The target is the RapGH repressor from Brevibacillus laterosporus.

Target sequence: MNNLLGDTLQKLRKEKKLSLRAVGEITGLSYGYVRDIEIGINRKTDSPMIPTPDTLRKFAQAYDYPYQDLMRIAGHLEDASGHLILDDPNISDENKELFRKILDLPPDQYDLVKNIINNFKNEIK

Starting nanobody, numbered sequentially along the chain: QVQLQESGGGLVQPGGSLRLSCAASGTNLRHYRNGWYRQAPGKERELVASIGHFGLTYYAESVEGRFTISRDNVKNTLYLQMNSLKPEDTAMYYCRDFRHGSWGQGTQVTVSS

The predicted pose of the binder on its target:
Amino acid sequence: MNNLLGDTLQKLRKEKKLSLRAVGEITGLSYGYVRDIEIGINRKTDSPMIPTPDTLRKFAQAYDYPYQDLMRIAGHLEDASGHLILDDPNISDENKELFRKILDLPPDQYDLVKNIINNFKNEIK
Amino acid sequence: QVQLQESGGGLVQPGGSLRLSCAASGTNLRHYRNGWYRQAPGKERELVASIGHFGLTYYAESVEGRFTISRDNVKNTLYLQMNSLKPEDTAMYYCRDFRHGSWGQGTQVTVSS
């Protein structure tokens, strides 16, 4: 999920109080490339931005953040987040479609479904 | 089907303010990065501001400090507060859901004396 990875990288950068240029200097990447990765879209070509594992290692080092977690969020490893489930080839098309429908529910309906699932999970005894 | 409807544009004098709105249906904006783009005649569409899943923002250098992007997750609506408007801000403004790549039809902002 290109948006979740980019959003996570921006969160990590802001938590470290680092500028895009500072991250560029630490990682050896241009600040424009760092920015485009955080946005998830190449500004010139309007194409998705998915960093390589080597690039993710540079971010992991720069942010003192587990490399394996960035790899998982980027979809390079299994057991991805809910957003990464939609890109996982090991998940059936039926279940991907169900997840898409849930994510696209109007906000109040999404919260109701989330609360129902959490209530069942809490009642497992 | 994702639908995005922009509103709030208009004619304003330099130094004035406008607030743009983008009402979304067929998607839940809080899960994804969304943003505002603008396109002046004869120019390429440019990203003006975006707001991510965690609420963190990006601004183009030309608008930073003057524009504020926000999102109301209950109303499923994206906003752009535009202050200290300049003639170079004149453009058609579009909202975009980055997950689906969907665009609205746009709302015109014209800043002139």
């Amino acid at each position: 999920m290109n948006n979740l990875l980019g959003d996570t990288l921006q969160k990590l950068r802001k938590e470290k109080k680092l500028s895009l240029r500072a991250v560029g200097e630490i990682t050896g990447l241009s600040y424009g490339y760092v920015r485009d990765i955080e946005i998830g879209i190449n500004r010139k070509t309007d194409s998705p931005m998915i960093p390589t594992p080597d690039t993710l290692r540079k971010f992991a080092q720069a942010y003192d953040y587990p490399y394996q977690d960035l790899m998982r969020i980027a979809g390079h490893l299994e057991d991805a987040s809910g957003h990464l489930i939609l890109d996982d080839p090991n998940i059936s098309d039926e279940n991907k479609e169900l997840f898409r429908k849930i994510l696209d529910l109007p906000p109040d309906q999404y919260d109701l479904v989330k609360n129902i699932i959490n209530n069942f999970k809490n009642e497992i005894k | 089907q994702v639908q995005l409807q922009e509103s709030g544009g208009g004619l304003v004098q330099p130094g004035g303010s406008l607030r743009l709105s983008c009402a979304a249906s067929g998607t839940n904006l809080r899960h994804y990065r969304n943003g505002w783009y603008r396109q002046a005649p004869g120019k390429e569409r440019e990203l003006v501001a975006s707001i991510g899943h965690f609420g963190l923002t990006y601004y183009a250098e030309s608008v930073e400090g003057r524009f504020t992007i926000s999102r109301d997750n209950v109303k499923n609506t994206l906003y752009l507060q535009m202050n200290s408007l300049k003639p170079e801000d004149t453009a058609m403004y579009y909202c975009r859901d980055f997950r689906h790549g969907s665009w609205g039809q746009g709302t015109q902002v014209t800043v002139s004396s």

All structures and outcomes here are computed rather than measured, with each verdict on binding drawn from a prediction of the interface.

## Design 1

G26P+F54V+R99S is predicted to diminish binding sharply relative to the starting nanobody. In that nanobody, F54 of CDR2 lies against target L4, D7 and K11, R99 of CDR3 meets target M1, and G26 of CDR1 makes no lasting contact. The variant cannot be placed reliably on the target. Valine may cover too little of the helix beneath the phenyl ring, but the other replacements could also be responsible.

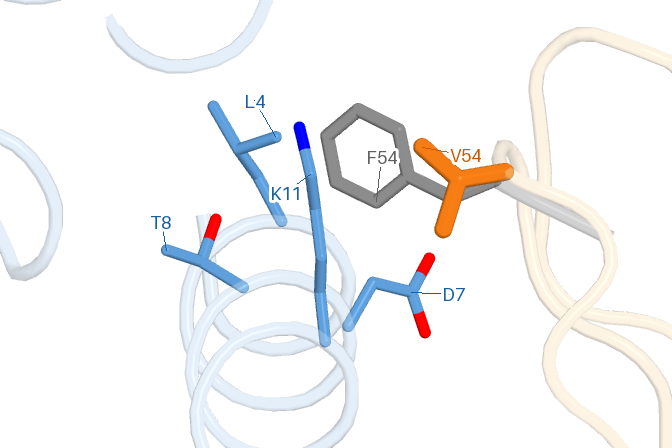
F54V on the earlier pose beside target L4, D7, T8 and K11, with the old side chain gray, the new one orange and target residues blue. Each close-up shows one of several predicted models, with close polar atoms joined by dashes; the text counts only contacts that most of the models share.

## Design 2

With T57L alone, computed binding goes far down. This CDR2 threonine hydrogen-bonds to target Q10 through its backbone, and the leucine variant has no dependable pose. Leucine has the same backbone groups, so the contact does not explain the loss. The small, β-branched threonine may help hold the local shape.

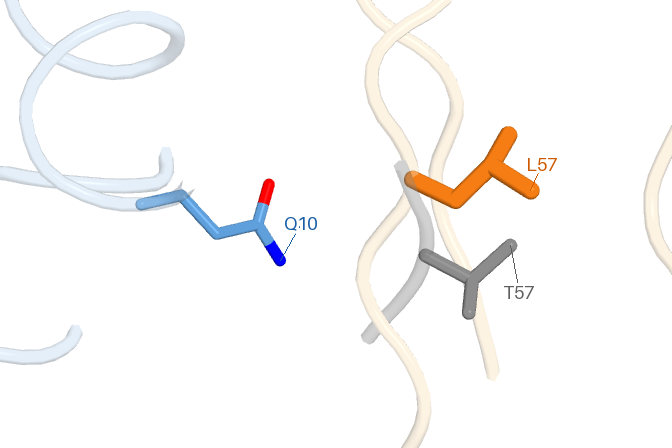
T57L beside target Q10.

## Design 3

R99N leaves computed binding essentially unchanged. Like the arginine, the asparagine rests against target M1, and it adds hydrogen bonds to the backbone of target M1 and N2. Binder N28 also reaches target D104. Bonds to an exposed chain end may offer little over bonds to water, and the starting nanobody remains the running best.

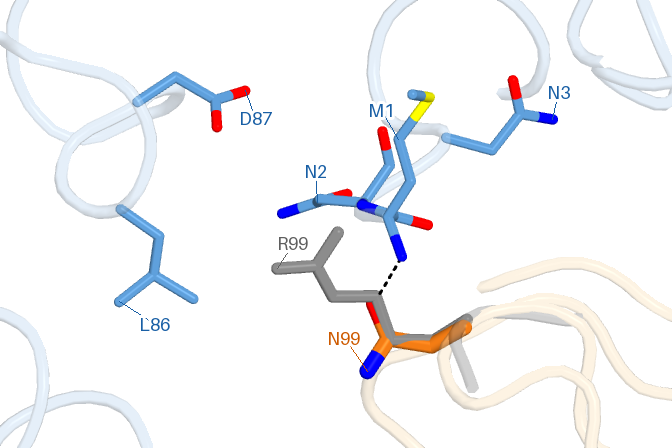
R99N near target M1, N2 and N3.

## Design 4

H31L+L56F+Y58D makes the nanobody much more likely to bind, by the model, and becomes the running best. In CDR2, D58 keeps the tyrosine's contacts with target R35 and I39 and adds a salt bridge to R35. F56 presents a broader face to the same target residues that leucine met: Q10, K11 and K14. In CDR1, H31 only grazed target Y110, and L31 has no lasting partner. Binder E61 also gains a salt bridge to target R21. Charge pairing and fuller coverage of the lysines' hydrocarbon stems are plausible causes, although no replacement is tested alone.

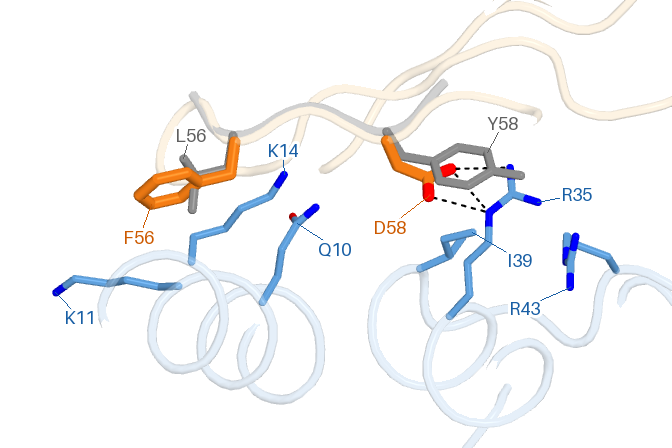
Y58D and L56F with target Q10, K11, K14, R35 and I39.

## Design 5

Computed binding goes down steeply with F54H+R99Y. Histidine at binder position 54 still meets target D7 and K11 but loses the phenylalanine's contact with L4. Y99 keeps the arginine's backbone hydrogen bond to target M1 and also touches N2. Giving up a hydrophobic contact for a smaller, more polar ring may be the cost, though the tyrosine cannot be ruled out.

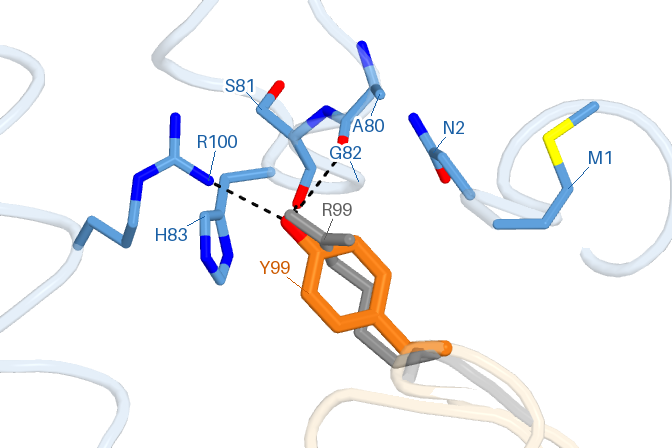
R99Y near target M1 and N2, with the old binder laid onto the new pose.

## Design 6

G52E+R96Y is predicted to diminish binding severely. In the running best, G52 of CDR2 just brushes target D7, and R96 of CDR3 forms a salt bridge with target D46. The model finds no trustworthy pose for the variant. Glutamate would bring bulk and a like charge close to D7, while tyrosine cannot keep the salt bridge, so either replacement could be at fault.

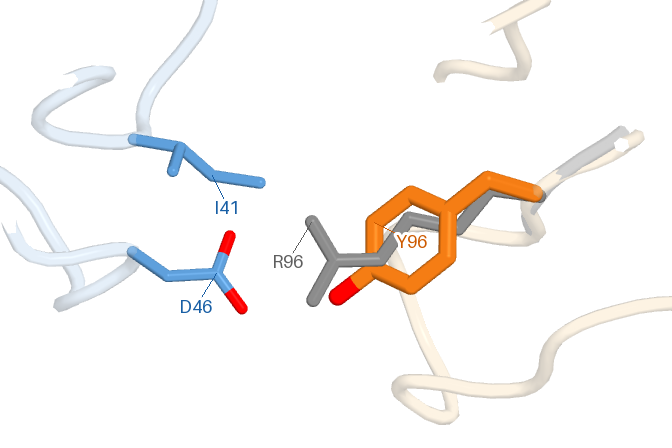
R96Y on the earlier pose, beside target I41 and D46.

## Design 7

By the model, H53M is about as likely to bind as the running best, and it is not kept. The CDR2 methionine retains the histidine's contact and backbone hydrogen bond with target D7 and extends to N2 and L4. Elsewhere, binder E61 gains a hydrogen bond to target Y31, while framework L47 loses touch with target I39. These gains and losses may cancel.

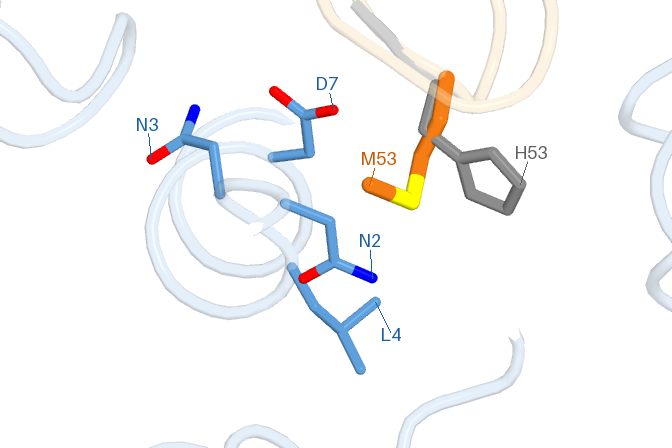
H53M with target N2, N3, L4 and D7, the old binder laid onto the new pose.

## Design 8

S50G+F54L leaves the nanobody far less likely to bind, by the model. Binder S50, in CDR2, has only a marginal contact with target I39, whereas F54 covers target L4, D7 and K11. No reliable complex emerges for the variant. Leucine is hydrophobic but lacks the flat ring, and glycine may loosen the backbone; their effects cannot be separated.

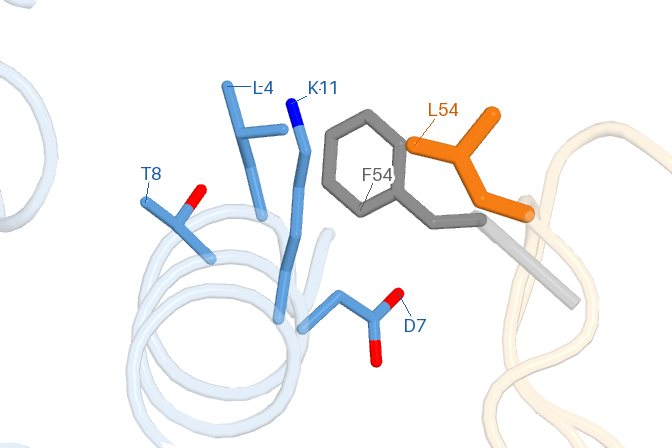
F54L on the earlier pose, beside target L4, D7, T8 and K11.

## Design 9

L31I+G52S+R96M sends computed binding far down. Binder L31 has no lasting target contact to lose, but serine adds a side chain where G52 skirts target D7, and methionine removes the charge that pairs R96 with target D46. The variant's placement is uncertain. As in design 6, positions 52 and 96 change together, so crowding and a lost salt bridge both remain possible explanations.

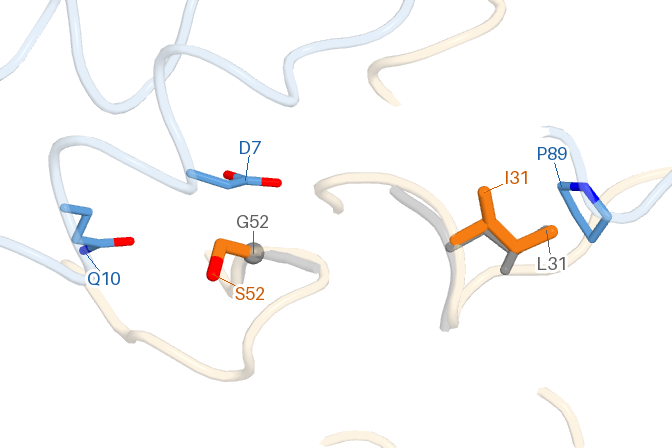
L31I and G52S on the earlier pose, with target D7, Q10 and P89.

## Design 10

R30S+H53M is predicted to boost binding and becomes the running best. M53 keeps the histidine's contact and backbone hydrogen bond with target D7 and adds target L4. Neither arginine nor serine at CDR1 position 30 has a lasting contact, but the pose shifts. Because H53M alone is neutral in design 7, the gain appears to require R30S, either by itself or together with methionine. The contacts do not show why.

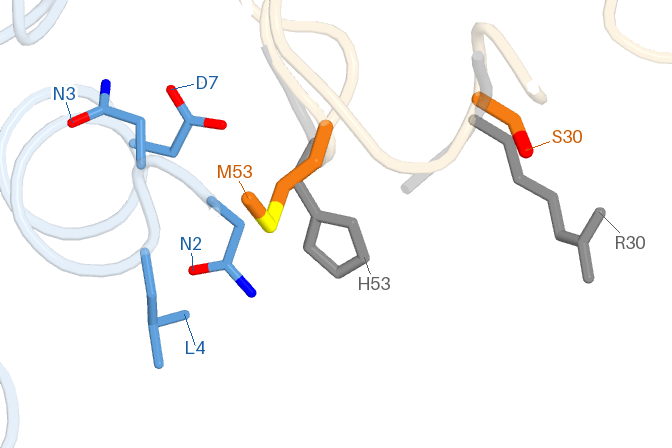
H53M and R30S, with target N2, N3, L4 and D7.

## Design 11

A large drop in computed binding follows R33Y. This CDR1 arginine forms a salt bridge with target D7, hydrogen-bonds to Q10 and lies against I39. With tyrosine, the model cannot settle on a pose. The single replacement shows that the position matters, probably because a rigid, neutral ring cannot reproduce arginine's combination of charge, hydrogen bonding and reach.

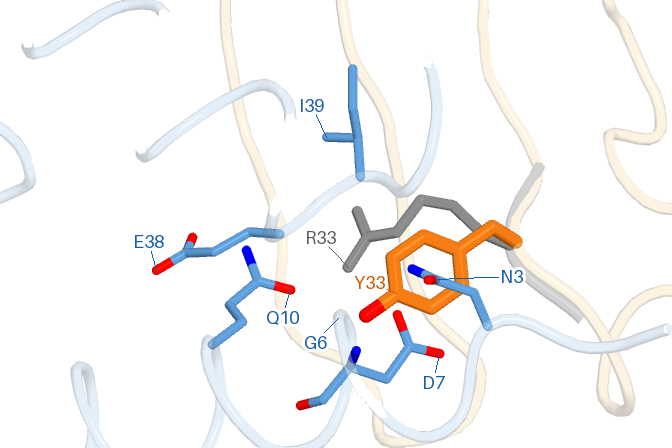
R33Y on the earlier pose, with target D7, Q10, E38 and I39.

## Design 12

F56N is much less likely to bind than the running best, by the model. The phenylalanine spans target Q10, K11 and K14. Asparagine still touches Q10 and hydrogen-bonds to it and to the backbone of target D7, but gives up both lysines. Binder T57 gains a backbone hydrogen bond to target K14. The new polar bonds apparently cannot replace the nonpolar cover that phenylalanine, and leucine before it, provides.

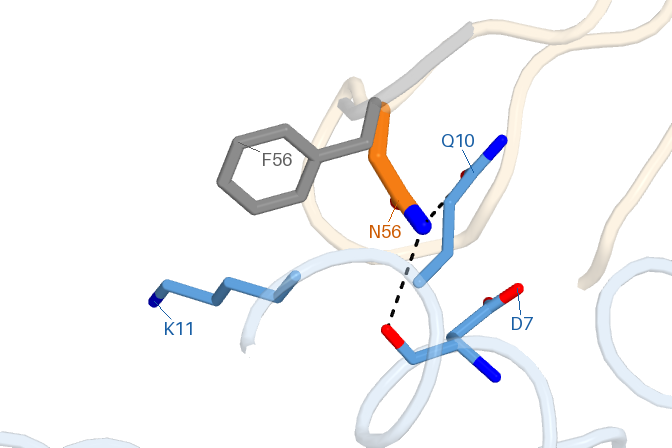
F56N with target D7, Q10 and K11, the old binder laid onto the new pose.

## Design 13

M53Y+D58Y+R99D is predicted to diminish binding greatly. The nanobody takes a different pose: position 53 leaves target L4 and D7 for L103 and D104, and position 58 leaves target R35 and I39 for K101 and D104 through P106. D99 loses the arginine's contact with target M1. Removing the salt bridge to R35 may help unseat the original pose, but no single replacement can be blamed.

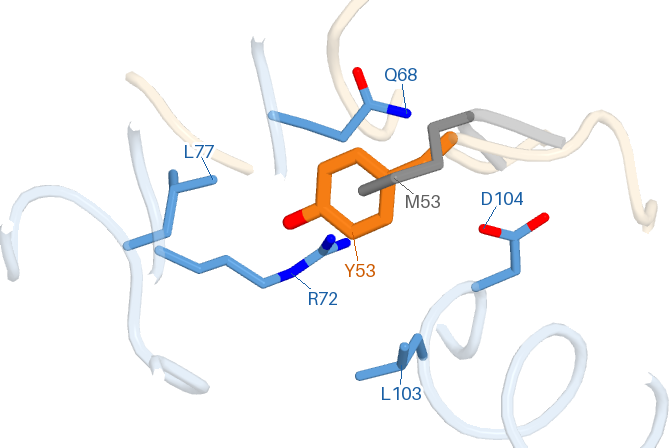
M53Y near target L103 and D104, with the old binder laid onto the new pose.

## Design 14

Computed binding goes down heavily with G52Y+F54A, and no credible pose remains. Tyrosine puts a large ring where binder G52 sits close to target D7, and alanine removes the ring with which F54 meets target D7 and K11. Crowding at one position and a gap at the other are both plausible. Every replacement tried at either position accompanies a large predicted loss, though always alongside other changes.

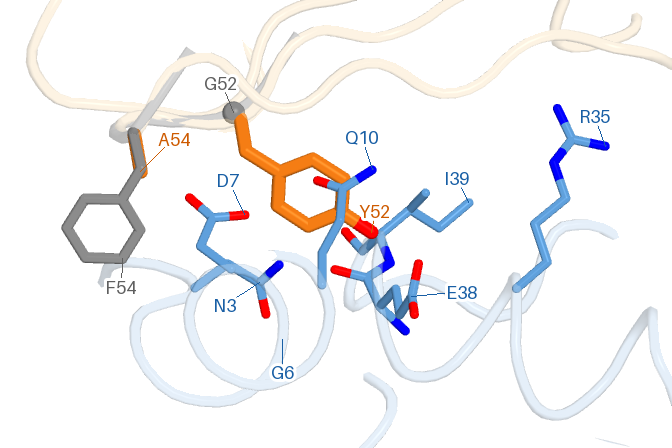
F54A and G52Y on the earlier pose, with target D7, Q10, R35 and I39.

## Design 15

M53Y+F98L+R99I makes the nanobody less likely to bind, by the model. Y53 keeps the contact and backbone hydrogen bond with target D7 but loses methionine's reach to L4. In CDR3, L98 still meets target I41 and I99 still meets target M1. Binder H100 gains contact with target M1, while binder E61 loses target Y31. The missing L4 contact may contribute, but the replacements are not separated.

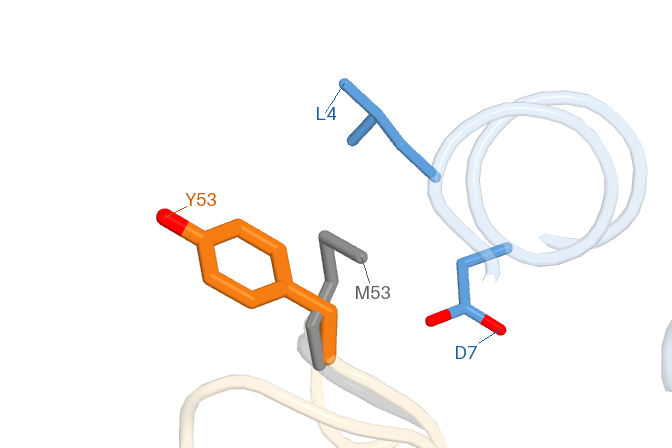
M53Y with target L4 and D7, the old binder laid onto the new pose.

## Design 16

D58R+F98Y is predicted to diminish binding drastically, leaving no dependable pose. Binder D58 pairs with target R35, so arginine would turn an attraction into a repulsion. Tyrosine adds a polar hydroxyl to the ring that rests on target I41. The charge reversal is the more obvious suspect, although it is not tested alone.

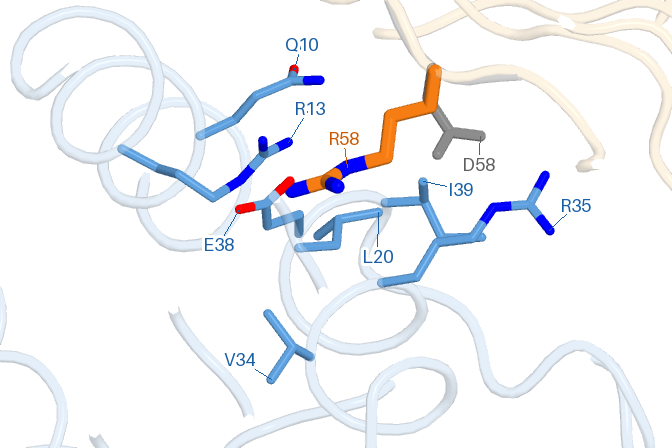
D58R on the earlier pose, with target Q10, R35, E38 and I39.

## Design 17

With D58E, computed binding goes down. Glutamate keeps both the salt bridge to target R35 and the contacts with R35 and I39, so the contacts alone do not explain the decline. Its extra methylene may fit less neatly or cost more flexibility on binding, suggesting that length matters here as well as charge.

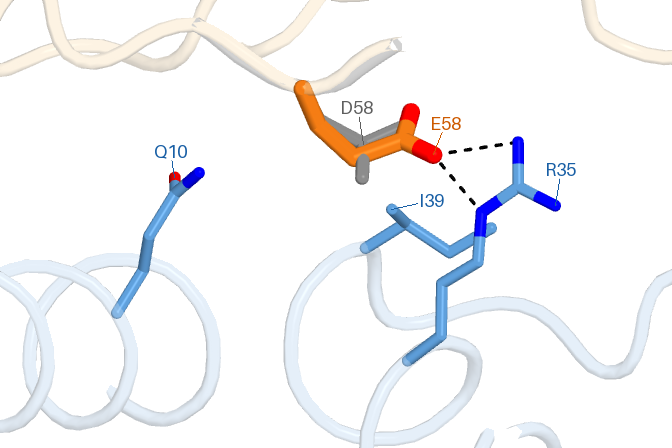
D58E with target Q10, R35 and I39, the old binder laid onto the new pose.

## Design 18

F98I is more likely to bind, by the model, and becomes the running best. In the preceding running best, phenylalanine meets target I41, whereas isoleucine reaches both I39 and I41. Binder Y32 gains contact with target M1 and binder R99 with target N3 and G40, while binder E61 loses target Y31. The compact, β-branched side chain may fit this hydrophobic patch better and let CDR3 settle closer. Leucine, in design 15, meets only I41.

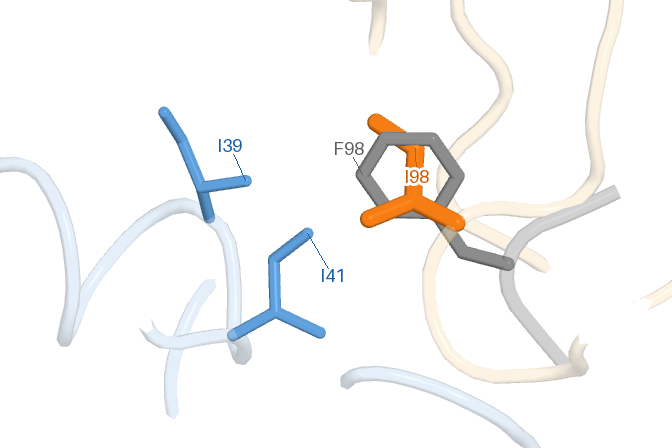
F98I with target I39 and I41, the old binder laid onto the new pose.

## Design 19

M53T is predicted to diminish binding. In the running best, methionine lies among target N2, N3, L4, D7 and R100, with backbone hydrogen bonds to D7 and R100. Threonine keeps the backbone bond to D7 and adds a side-chain bond to it, but loses the rest. Binder R99 gains a hydrogen bond to the backbone of target N2. In this pose, methionine's long, flexible chain seems to be worth more than the added polar bonds.

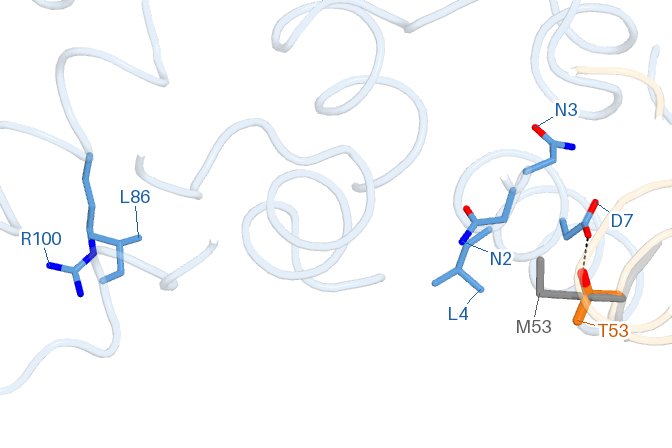
M53T with target N2, N3, L4, D7 and R100.

## The best design and what the target favors

The best overall is design 18, which carries R30S+H31L+H53M+L56F+Y58D+F98I. It has a confidently modelled interface and is much more likely to bind than the starting nanobody, by the model.

Final sequence: QVQLQESGGGLVQPGGSLRLSCAASGTNLSLYRNGWYRQAPGKERELVASIGMFGFTDYAESVEGRFTISRDNVKNTLYLQMNSLKPEDTAMYYCRDIRHGSWGQGTQVTVSS

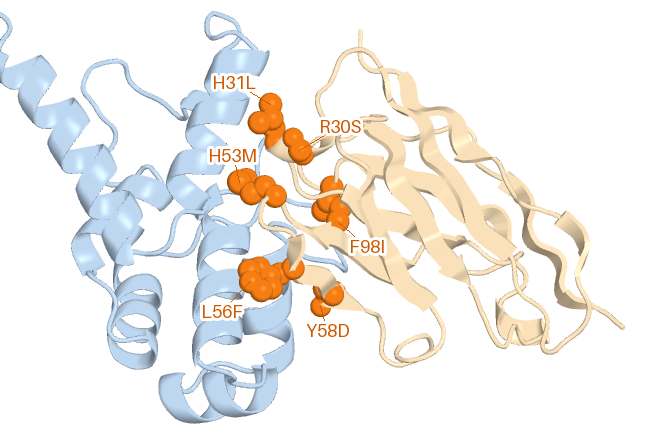
The final complex, with the target pale blue, the binder pale orange and side chains that differ from the start as orange spheres.

The predictions favor a binder that covers the target's N-terminal helix and the patch around R35, I39 and I41, combining nonpolar surface with well-placed charges. Binder R33 pairs with target D7 and hydrogen-bonds to Q10. A short acid at binder position 58 pairs with target R35, where aspartate does better than glutamate. Binder R96 pairs with target D46, although its value is never tested alone.

Around these charges, the model prefers a long, flexible methionine at binder position 53, phenyl rings at 54 and 56 over target L4, K11 and K14, and isoleucine at 98 against target I39 and I41. It also favors keeping T57 and, alongside M53, serine at 30, which hydrogen-bonds to target E97 in the final complex. Glycine at 52 and the ring at 54 are supported only by combined replacements.

The predictions argue against removing or reversing the paired charges, adding bulk at binder position 52, and trading nonpolar coverage at 53 or 56 for short polar side chains. Extra hydrogen bonds at 53, 56 and 99 bring no computed gain in binding.